# Fitting an antibody to the charged and greasy surface of a YlxR domain

The target, a YlxR domain-containing protein from Actinomycetes, poses a mixed chemical problem. Its site places acidic side chains beside hydrophobic helical surface, with a polar, arginine-bearing strand nearby. A binder covering such a surface displaces water from charged groups and has to offset that cost. Here the binder is an antibody Fv. All structures are predictions, and each binding outcome comes from scoring a modelled interface, with nothing measured.

Target sequence: MRTCVGCRQCRPAAELVRLVADTGVNPPVVVIDHRKTMSGRGAWLHPDPECLGLAVQRKAFVRAFRIGGLTVDSDLLMREIESVATQRGRHKPATEEQVAEDMSTP

Starting Fv: VH: QVQLVQSGAEVKKPGSSVKVSCKASGYTFDRSAISWVRQAPGQGLEWIGGINIYYGRVNYNAKFQGRVTITVDKSTTTAYMELSSLRSEDTAVYFCARYLRYFLSGPMAVWGQGTTVTVSS VL: DIQMTQSPSSLSASVGDRVTITCKASQSVVFLLAWYQQKPGKAPKFLIYAASRLHSGVPDRFSGSGSGTDFTLTISSLQPEDFATYFCQQTLQLPSTFGQGTKLEIK

This is the structural model for those sequences.
Amino acid sequence: MRTCVGCRQCRPAAELVRLVADTGVNPPVVVIDHRKTMSGRGAWLHPDPECLGLAVQRKAFVRAFRIGGLTVDSDLLMREIESVATQRGRHKPATEEQVAEDMSTP
Amino acid sequence: QVQLVQSGAEVKKPGSSVKVSCKASGYTFDRSAISWVRQAPGQGLEWIGGINIYYGRVNYNAKFQGRVTITVDKSTTTAYMELSSLRSEDTAVYFCARYLRYFLSGPMAVWGQGTTVTVSS
Amino acid sequence: DIQMTQSPSSLSASVGDRVTITCKASQSVVFLLAWYQQKPGKAPKFLIYAASRLHSGVPDRFSGSGSGTDFTLTISSLQPEDFATYFCQQTLQLPSTFGQGTKLEIK
């Protein structure tokens, strides 16, 4: 179980993506740790634009990683998060029926 | 087939209360969030409050705090909104709406048909 | 509370026209903005979330753009069924707030 830094809901880690700070570039940047193998502090996020927006507003990544000068490329992260959601369906589990049912609304 | 079906129109006197129901079907009710939004004649939309059903957490717009109660009955998959101490300016169409996701943030994806509440002496 | 202001309040257009409706927030909502269509006597219909993401089943003639405080809804070629009132909504914080609406009428 992990807490999404956007919506603050506690969910199985399989439903979330792990984000880390890439300190190998200057300034440091938030990236998706697709394989969950990167070292350092991680933040967990639903692969969902709404959760990304909440996390950005709350400065959740700065707080989680405690790194000065950290940059967040919201447009890039949004595209990567949507790619993850499409490829794996990971953002559906708690409301998977509900998401599909929403799409079938006349 | 996801539906929110609301109770029928109400005519009320000032000072009374109204309780509107919102029957949900076609999805997992217990893992959803529902809000109530009203629309006065010729006016825009006003958020009243909402409930995260899984956690049972209710949030109210401060404008209605103390006059509104939002509840759910999980066994009948029905949400309720009760507004007390009614005034003429409470005349509006009241909608229930289900959030796209399971928490009280984000868009309201599915809406009930609306319930007209008229407050007149 | 975050105030949402739409422009114009009303608009006349013909079938086939391109229409742009704007929504301005009193403070940044990042990109957490939704658009709805409402026809008389009906509930709002969800169109767009996160400023630019089309809900499934919404025709691709609808598009949204913007971030921060300034947002637009564009209909690239109006169809008869598009004449309605349109609302924006900020989804960043509670109380969630809506624009006052833009009524799109047939010319």

Heavy- and light-chain residues carry the prefixes H: and L:, while target residues have none. Numbering is sequential along each chain, not by an antibody convention. Each mutant is built on and compared with the working design, the best so far.

## The acidic patch and the loops around it

The first mutant combines H:L100R with L:R53H, and predicted binding is much stronger. In CDR-H3, H:L100 has no steady contact, whereas arginine forms salt bridges with both D48 and E50. In CDR-L2, histidine trades a salt bridge with E82 for a hydrogen bond and adds packing against P49 and M78. The pose shifts, and H:Y55 gains a hydrogen bond to the C10 backbone. Pairing with two carboxylates is a plausible source of the gain, although this mutant cannot separate the two mutations. Both enter the working design.

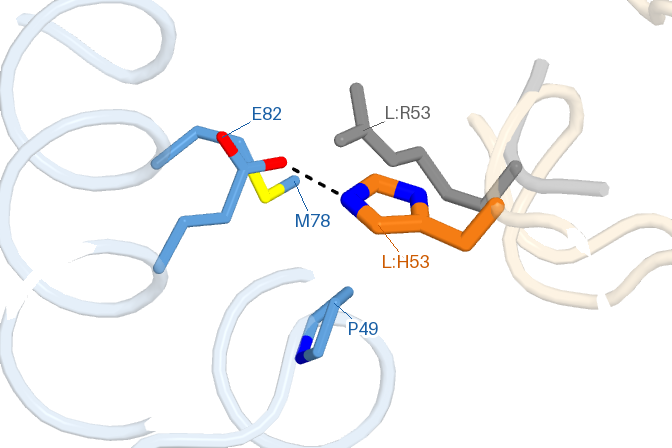
L:R53H beside P49, M78 and E82, with the old side chain gray, the new one orange and target residues blue. Throughout, dashed lines are the polar contacts of just the one model drawn; the discussion ignores those that don't recur across predictions.

H:Y54L, in CDR-H2, leaves predicted binding about the same. The tyrosine has no consistent partner and leucine only grazes R11, so little seems to be lost or gained. Tyrosine stays.

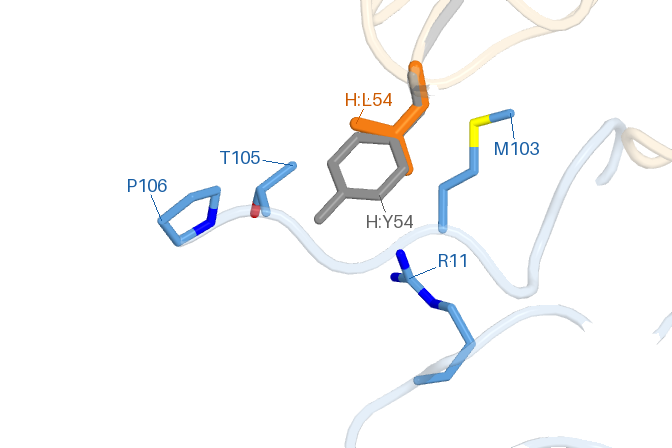
H:Y54L with target residues R11, M103, T105 and P106.

L:H53P is roughly level by the score. Proline still lies against M78 and E82 but gives up P49 and the hydrogen bond. As the pose adjusts, other contacts come and go, perhaps cancelling out. Histidine is retained.

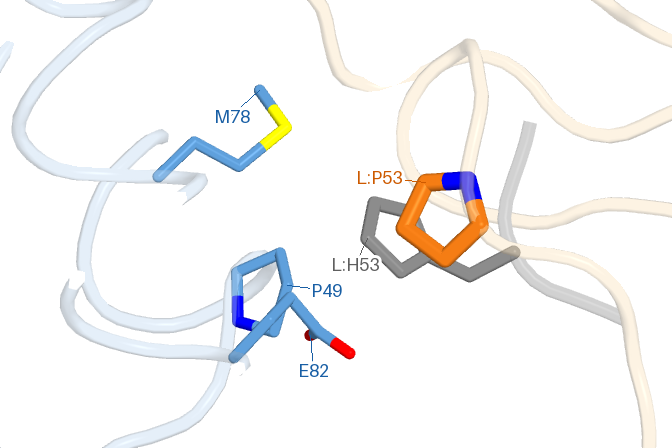
L:H53P with the target's P49, M78 and E82.

## CDR-H3 and its light-chain neighbours

With H:R100Y, predicted binding is much weaker. Both salt bridges, to D48 and E50, disappear, and tyrosine finds no steady contact. A large neutral ring apparently cannot replace a flexible cation here, so the working design keeps arginine.

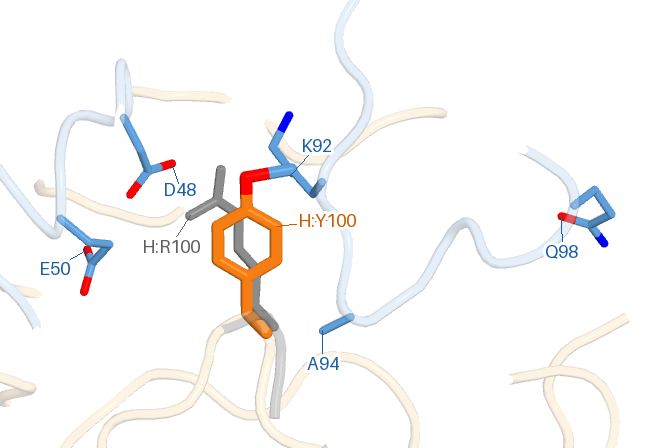
H:R100Y with target residues including D48 and E50.

Next door, H:R101E is inferior by the score. The arginine hydrogen-bonds to the target's H46 and rests against D48. Glutamate instead hydrogen-bonds to H91 and touches P93, but brings negative charge close to D48 and E50. Repulsion probably outweighs the new contacts, and the mutation is dropped.

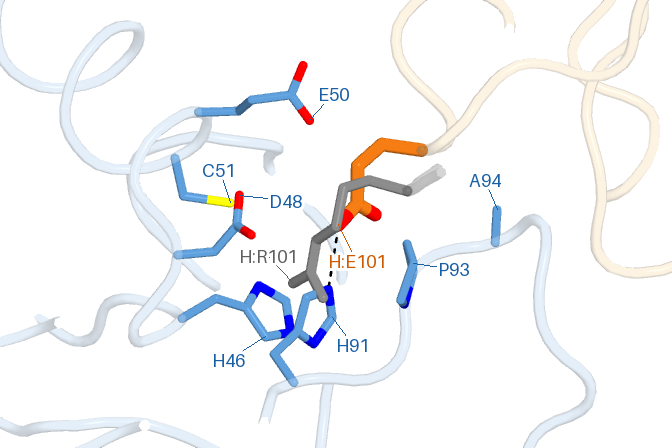
H:R101E with the target's H46, D48, E50, H91 and P93.

Pairing H:Y102W with L:F31Q makes predicted binding weaker. Tryptophan keeps the tyrosine's contact with Q9 but loses V99. In CDR-L1, phenylalanine covers L52, G53 and M78, while glutamine reaches only M78. A polar amide may suit that greasy surface poorly, though either mutation could be responsible. Neither is kept.

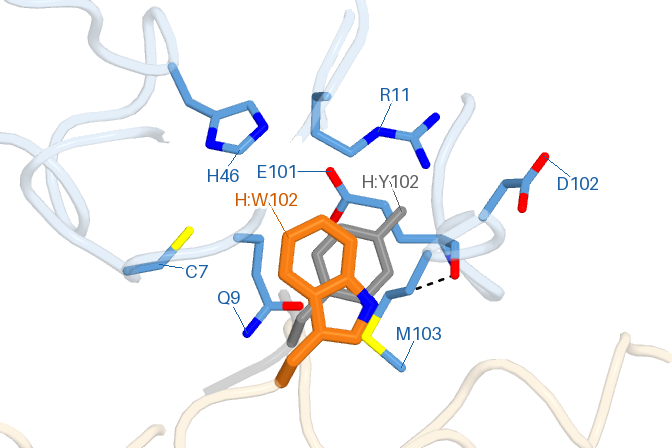
H:Y102W with target residues including C7, Q9 and R11.

At the same positions, H:Y102K with L:F31P is far inferior by the score. Lysine loses the packing on Q9 and V99 and puts a positive charge near R11. Proline merely brushes M78, leaving L52 and G53 behind. Repulsion and lost hydrophobic contact may both contribute, and the two aromatics stay.

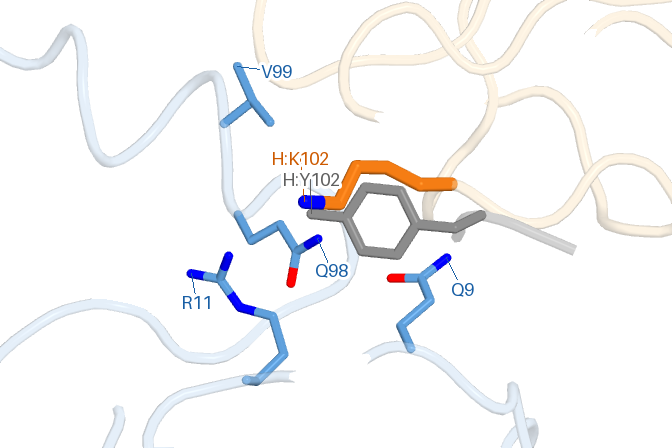
H:Y102K with the target's Q9, R11, Q98 and V99.

## The flanks and the helical face

H:Y54F produces no clear change in predicted binding and is not adopted. Without the hydroxyl, the ring goes from having no steady contact to skimming R11, which suggests that the hydroxyl contributes little.

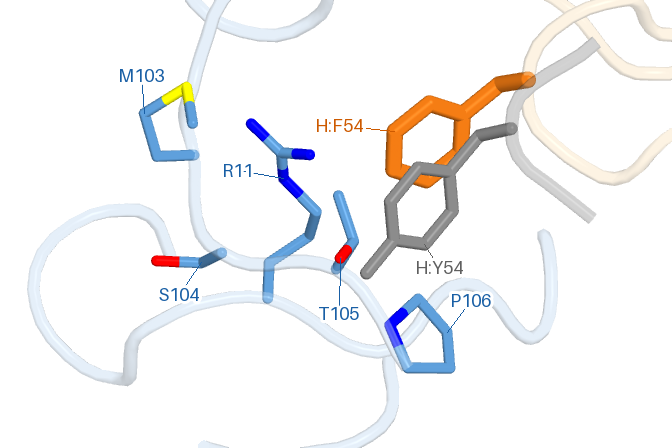
H:Y54F with R11 and target residues M103 to P106.

The mutant carrying H:P107R and L:H53M is inferior by the score. Where proline simply packs against E50, arginine adds a salt bridge and a backbone hydrogen bond. However, H:R100 loses its own bridge to E50, and H:R101 leaves D48. Methionine touches R79 and E82 but gives up P49, M78 and the E82 hydrogen bond. The added arginine may compete for a carboxylate that is already paired, although its effect is not isolated. Both mutations are set aside.

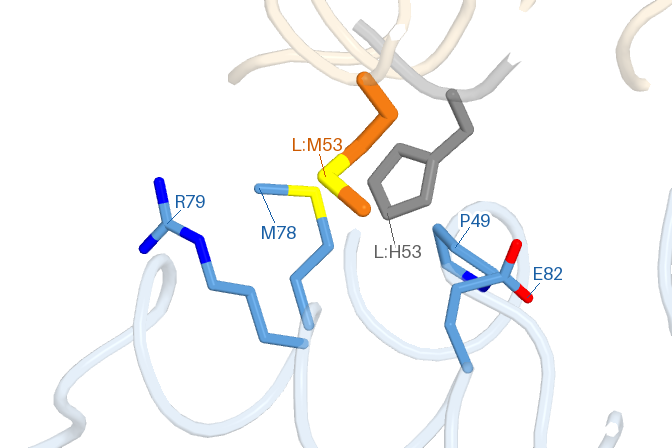
L:H53M with target residues P49, M78, R79 and E82.

Predicted binding is essentially unchanged by L:H53F. Phenylalanine covers P49, M78 and E82 as histidine does, without the hydrogen bond. Together with the proline result, this suggests that the bond is dispensable. The working design keeps histidine.

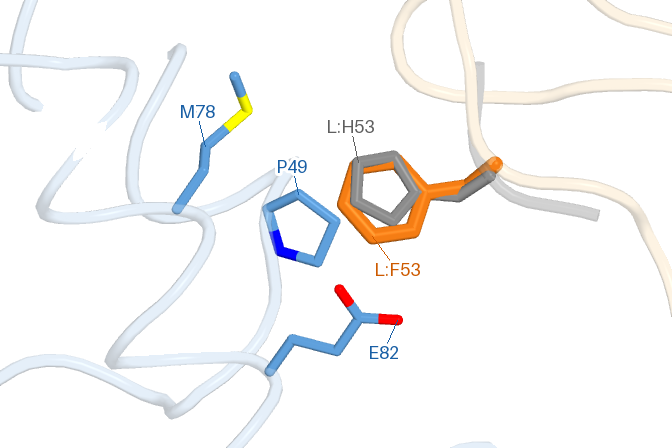
L:H53F with P49, M78 and E82 of the target.

Combining L:Y49R and L:L92H gives much weaker predicted binding. The framework residue L:Y49 normally rests on P49 and E50, and L:L92 in CDR-L3 meets Q57. The mutant cannot be placed reliably on the target, so there are no new contacts to explain the loss or apportion it. Neither mutation is carried forward.

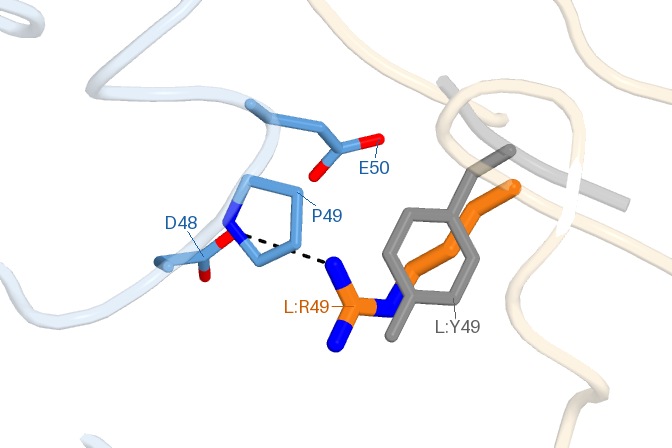
L:Y49R with the target's D48, P49 and E50.

## The heavy-chain loops and CDR-L1

H:R31K together with L:L32V is far inferior by the score. In CDR-H1, lysine exchanges the arginine's contact with V99 for packing on M103 and a hydrogen bond to its backbone. L:L32 spans E50, G53 and L54, but the shorter valine reaches only G53, and H:F103 also loses E50. Looser packing on the helix is a reasonable but unproven explanation. The pair is discarded.

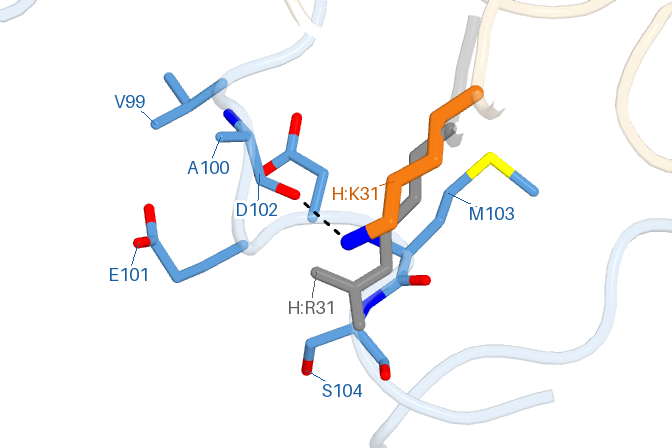
H:R31K with the target segment from V99 to S104.

H:R101S makes predicted binding much weaker. Serine has no steady contact in place of those with H46 and D48. In the shifted pose, H:R100, H:F103 and L:Y49 all lose contacts with E50 as well. Since glutamate also does poorly here, the long cation may help position the whole loop over the acidic patch. Arginine stays.

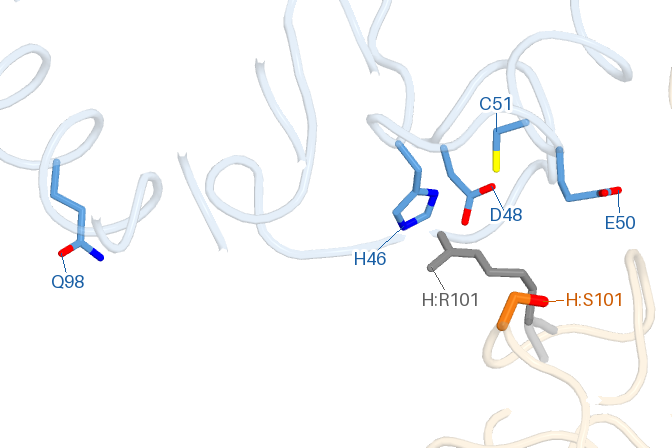
H:R101S with target residues including H46, D48 and E50.

H:Y54T is about even by the score and is not kept. Neither side chain contacts the target consistently. Aromatic, aliphatic and small polar residues thus fare alike, as expected for a position at the margin of the interface.

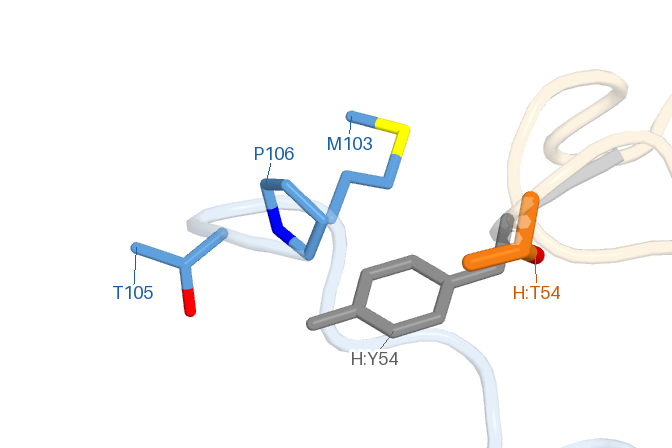
H:Y54T with the target's M103, T105 and P106.

For H:R100Q, predicted binding is much weaker. Glutamine loses the bridges to D48 and E50 and makes only glancing contact with R90 and P93. New hydrogen bonds from L:A50 and L:T91 to E50 do not make up the difference. Two quite different neutral replacements now point to the value of arginine's charge and reach, and it remains in place.

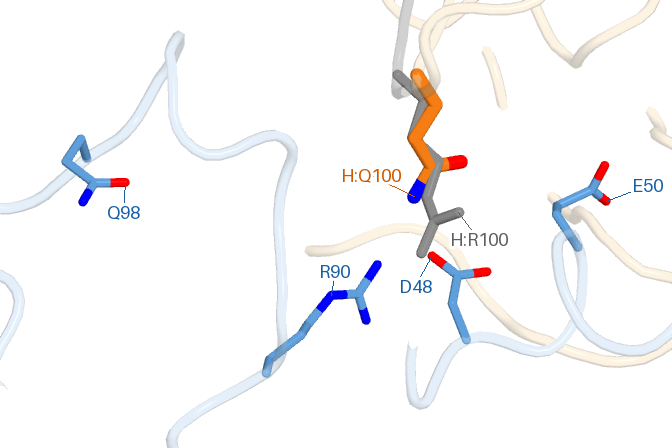
H:R100Q with target residues D48, E50, R90 and Q98.

L:F31W is superior by the score. Tryptophan preserves the phenylalanine's contacts with L52, G53 and M78, extends to S74 and hydrogen-bonds to the P49 backbone, although L:H53 loses M78. The indole seems to suit this spot by offering both a broader hydrophobic face and an NH donor. The mutation joins the working design.

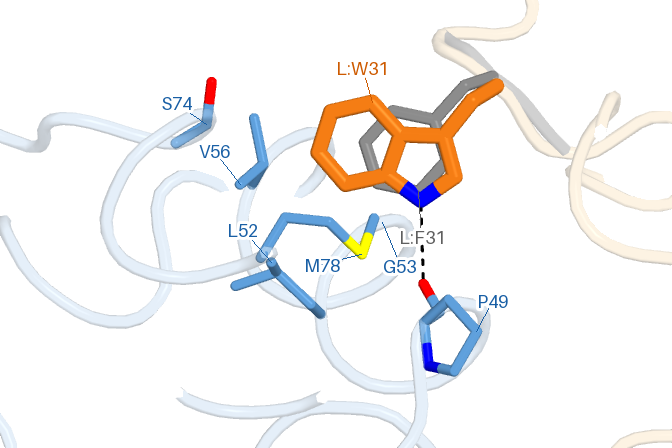
L:F31W with the target's P49, L52, G53, S74 and M78.

## The strand from R8 to R11

With H:R31D, predicted binding is stronger. In the current working design, H:R31 sits near the target's R11, positive against positive. Aspartate turns that encounter into a salt bridge, and H:Y102 gains contact with R11 too. Replacing repulsion with attraction is the likely reason, and the earlier lysine offered no such reversal. Aspartate is carried forward.

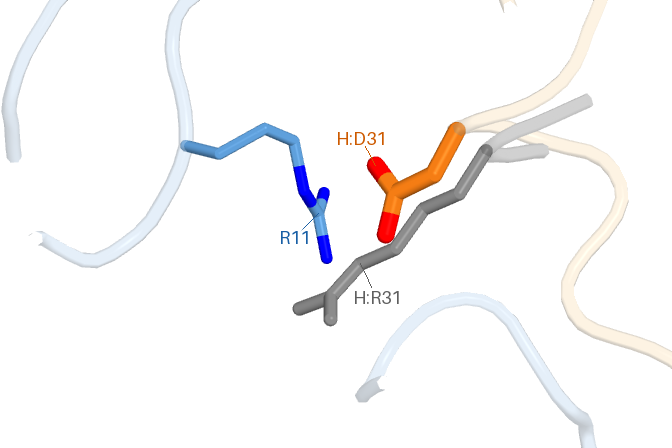
H:R31D with the target's R11.

H:N52Q combined with H:Y102D is inferior by the score. H:N52 hydrogen-bonds to Q9, whereas the longer glutamine finds no steady partner. H:D102 still touches Q9 but loses the tyrosine's packing on R11. The pose shifts, breaking the H:D31 salt bridge and the H:Y55 hydrogen bonds to the R8 and C10 backbone. This network appears to depend on shape as well as charge, though neither mutation can be blamed alone. Both are dropped.

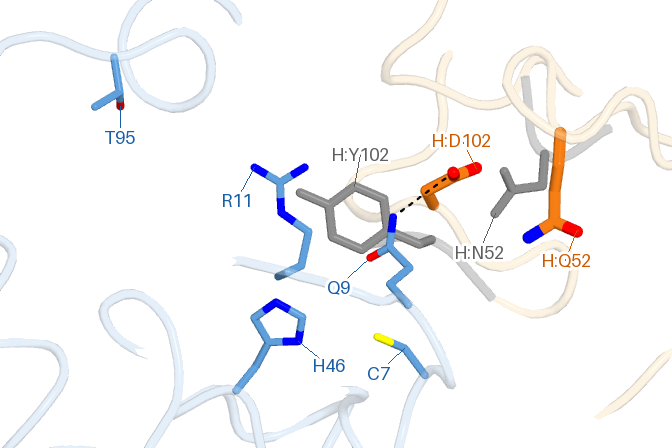
H:Y102D and H:N52Q with target residues including C7, Q9 and R11.

## The whole interface

The best design overall carries H:R31D, H:L100R, L:F31W and L:R53H. Its predicted binding is much stronger than that of the starting Fv, and its interface is modelled with confidence.

Final Fv: VH: QVQLVQSGAEVKKPGSSVKVSCKASGYTFDDSAISWVRQAPGQGLEWIGGINIYYGRVNYNAKFQGRVTITVDKSTTTAYMELSSLRSEDTAVYFCARYRRYFLSGPMAVWGQGTTVTVSS VL: DIQMTQSPSSLSASVGDRVTITCKASQSVVWLLAWYQQKPGKAPKFLIYAASHLHSGVPDRFSGSGSGTDFTLTISSLQPEDFATYFCQQTLQLPSTFGQGTKLEIK

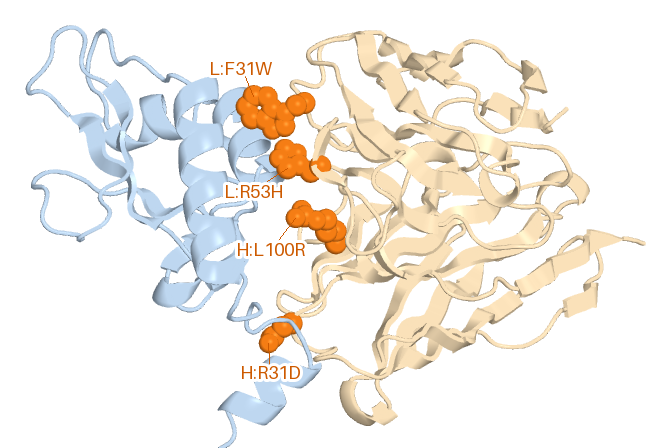
The final complex, with the target pale blue, the binder pale orange and side chains that differ from the start as orange spheres.

The predictions favor charge matched locally. The acidic patch at D48 and E50 calls for long cations, H:R100 and H:R101, while the basic R11 is best met by the acidic H:D31. On the helical face, they favor a large aromatic with a hydrogen-bond donor, L:W31. Paired mutations suggest, less firmly, preserving the packing of L:L32, L:Y49, L:L92 and H:P107, along with the aromatic H:Y102 and the short amide H:N52 at the strand. H:Y54 and L:H53 tolerate varied replacements.

The changes to avoid, by these predictions, are neutralizing either of those two arginines, placing like charges together, and shrinking the hydrophobic side chains that cover the helices. Even a new salt bridge deserves caution when it displaces one already there.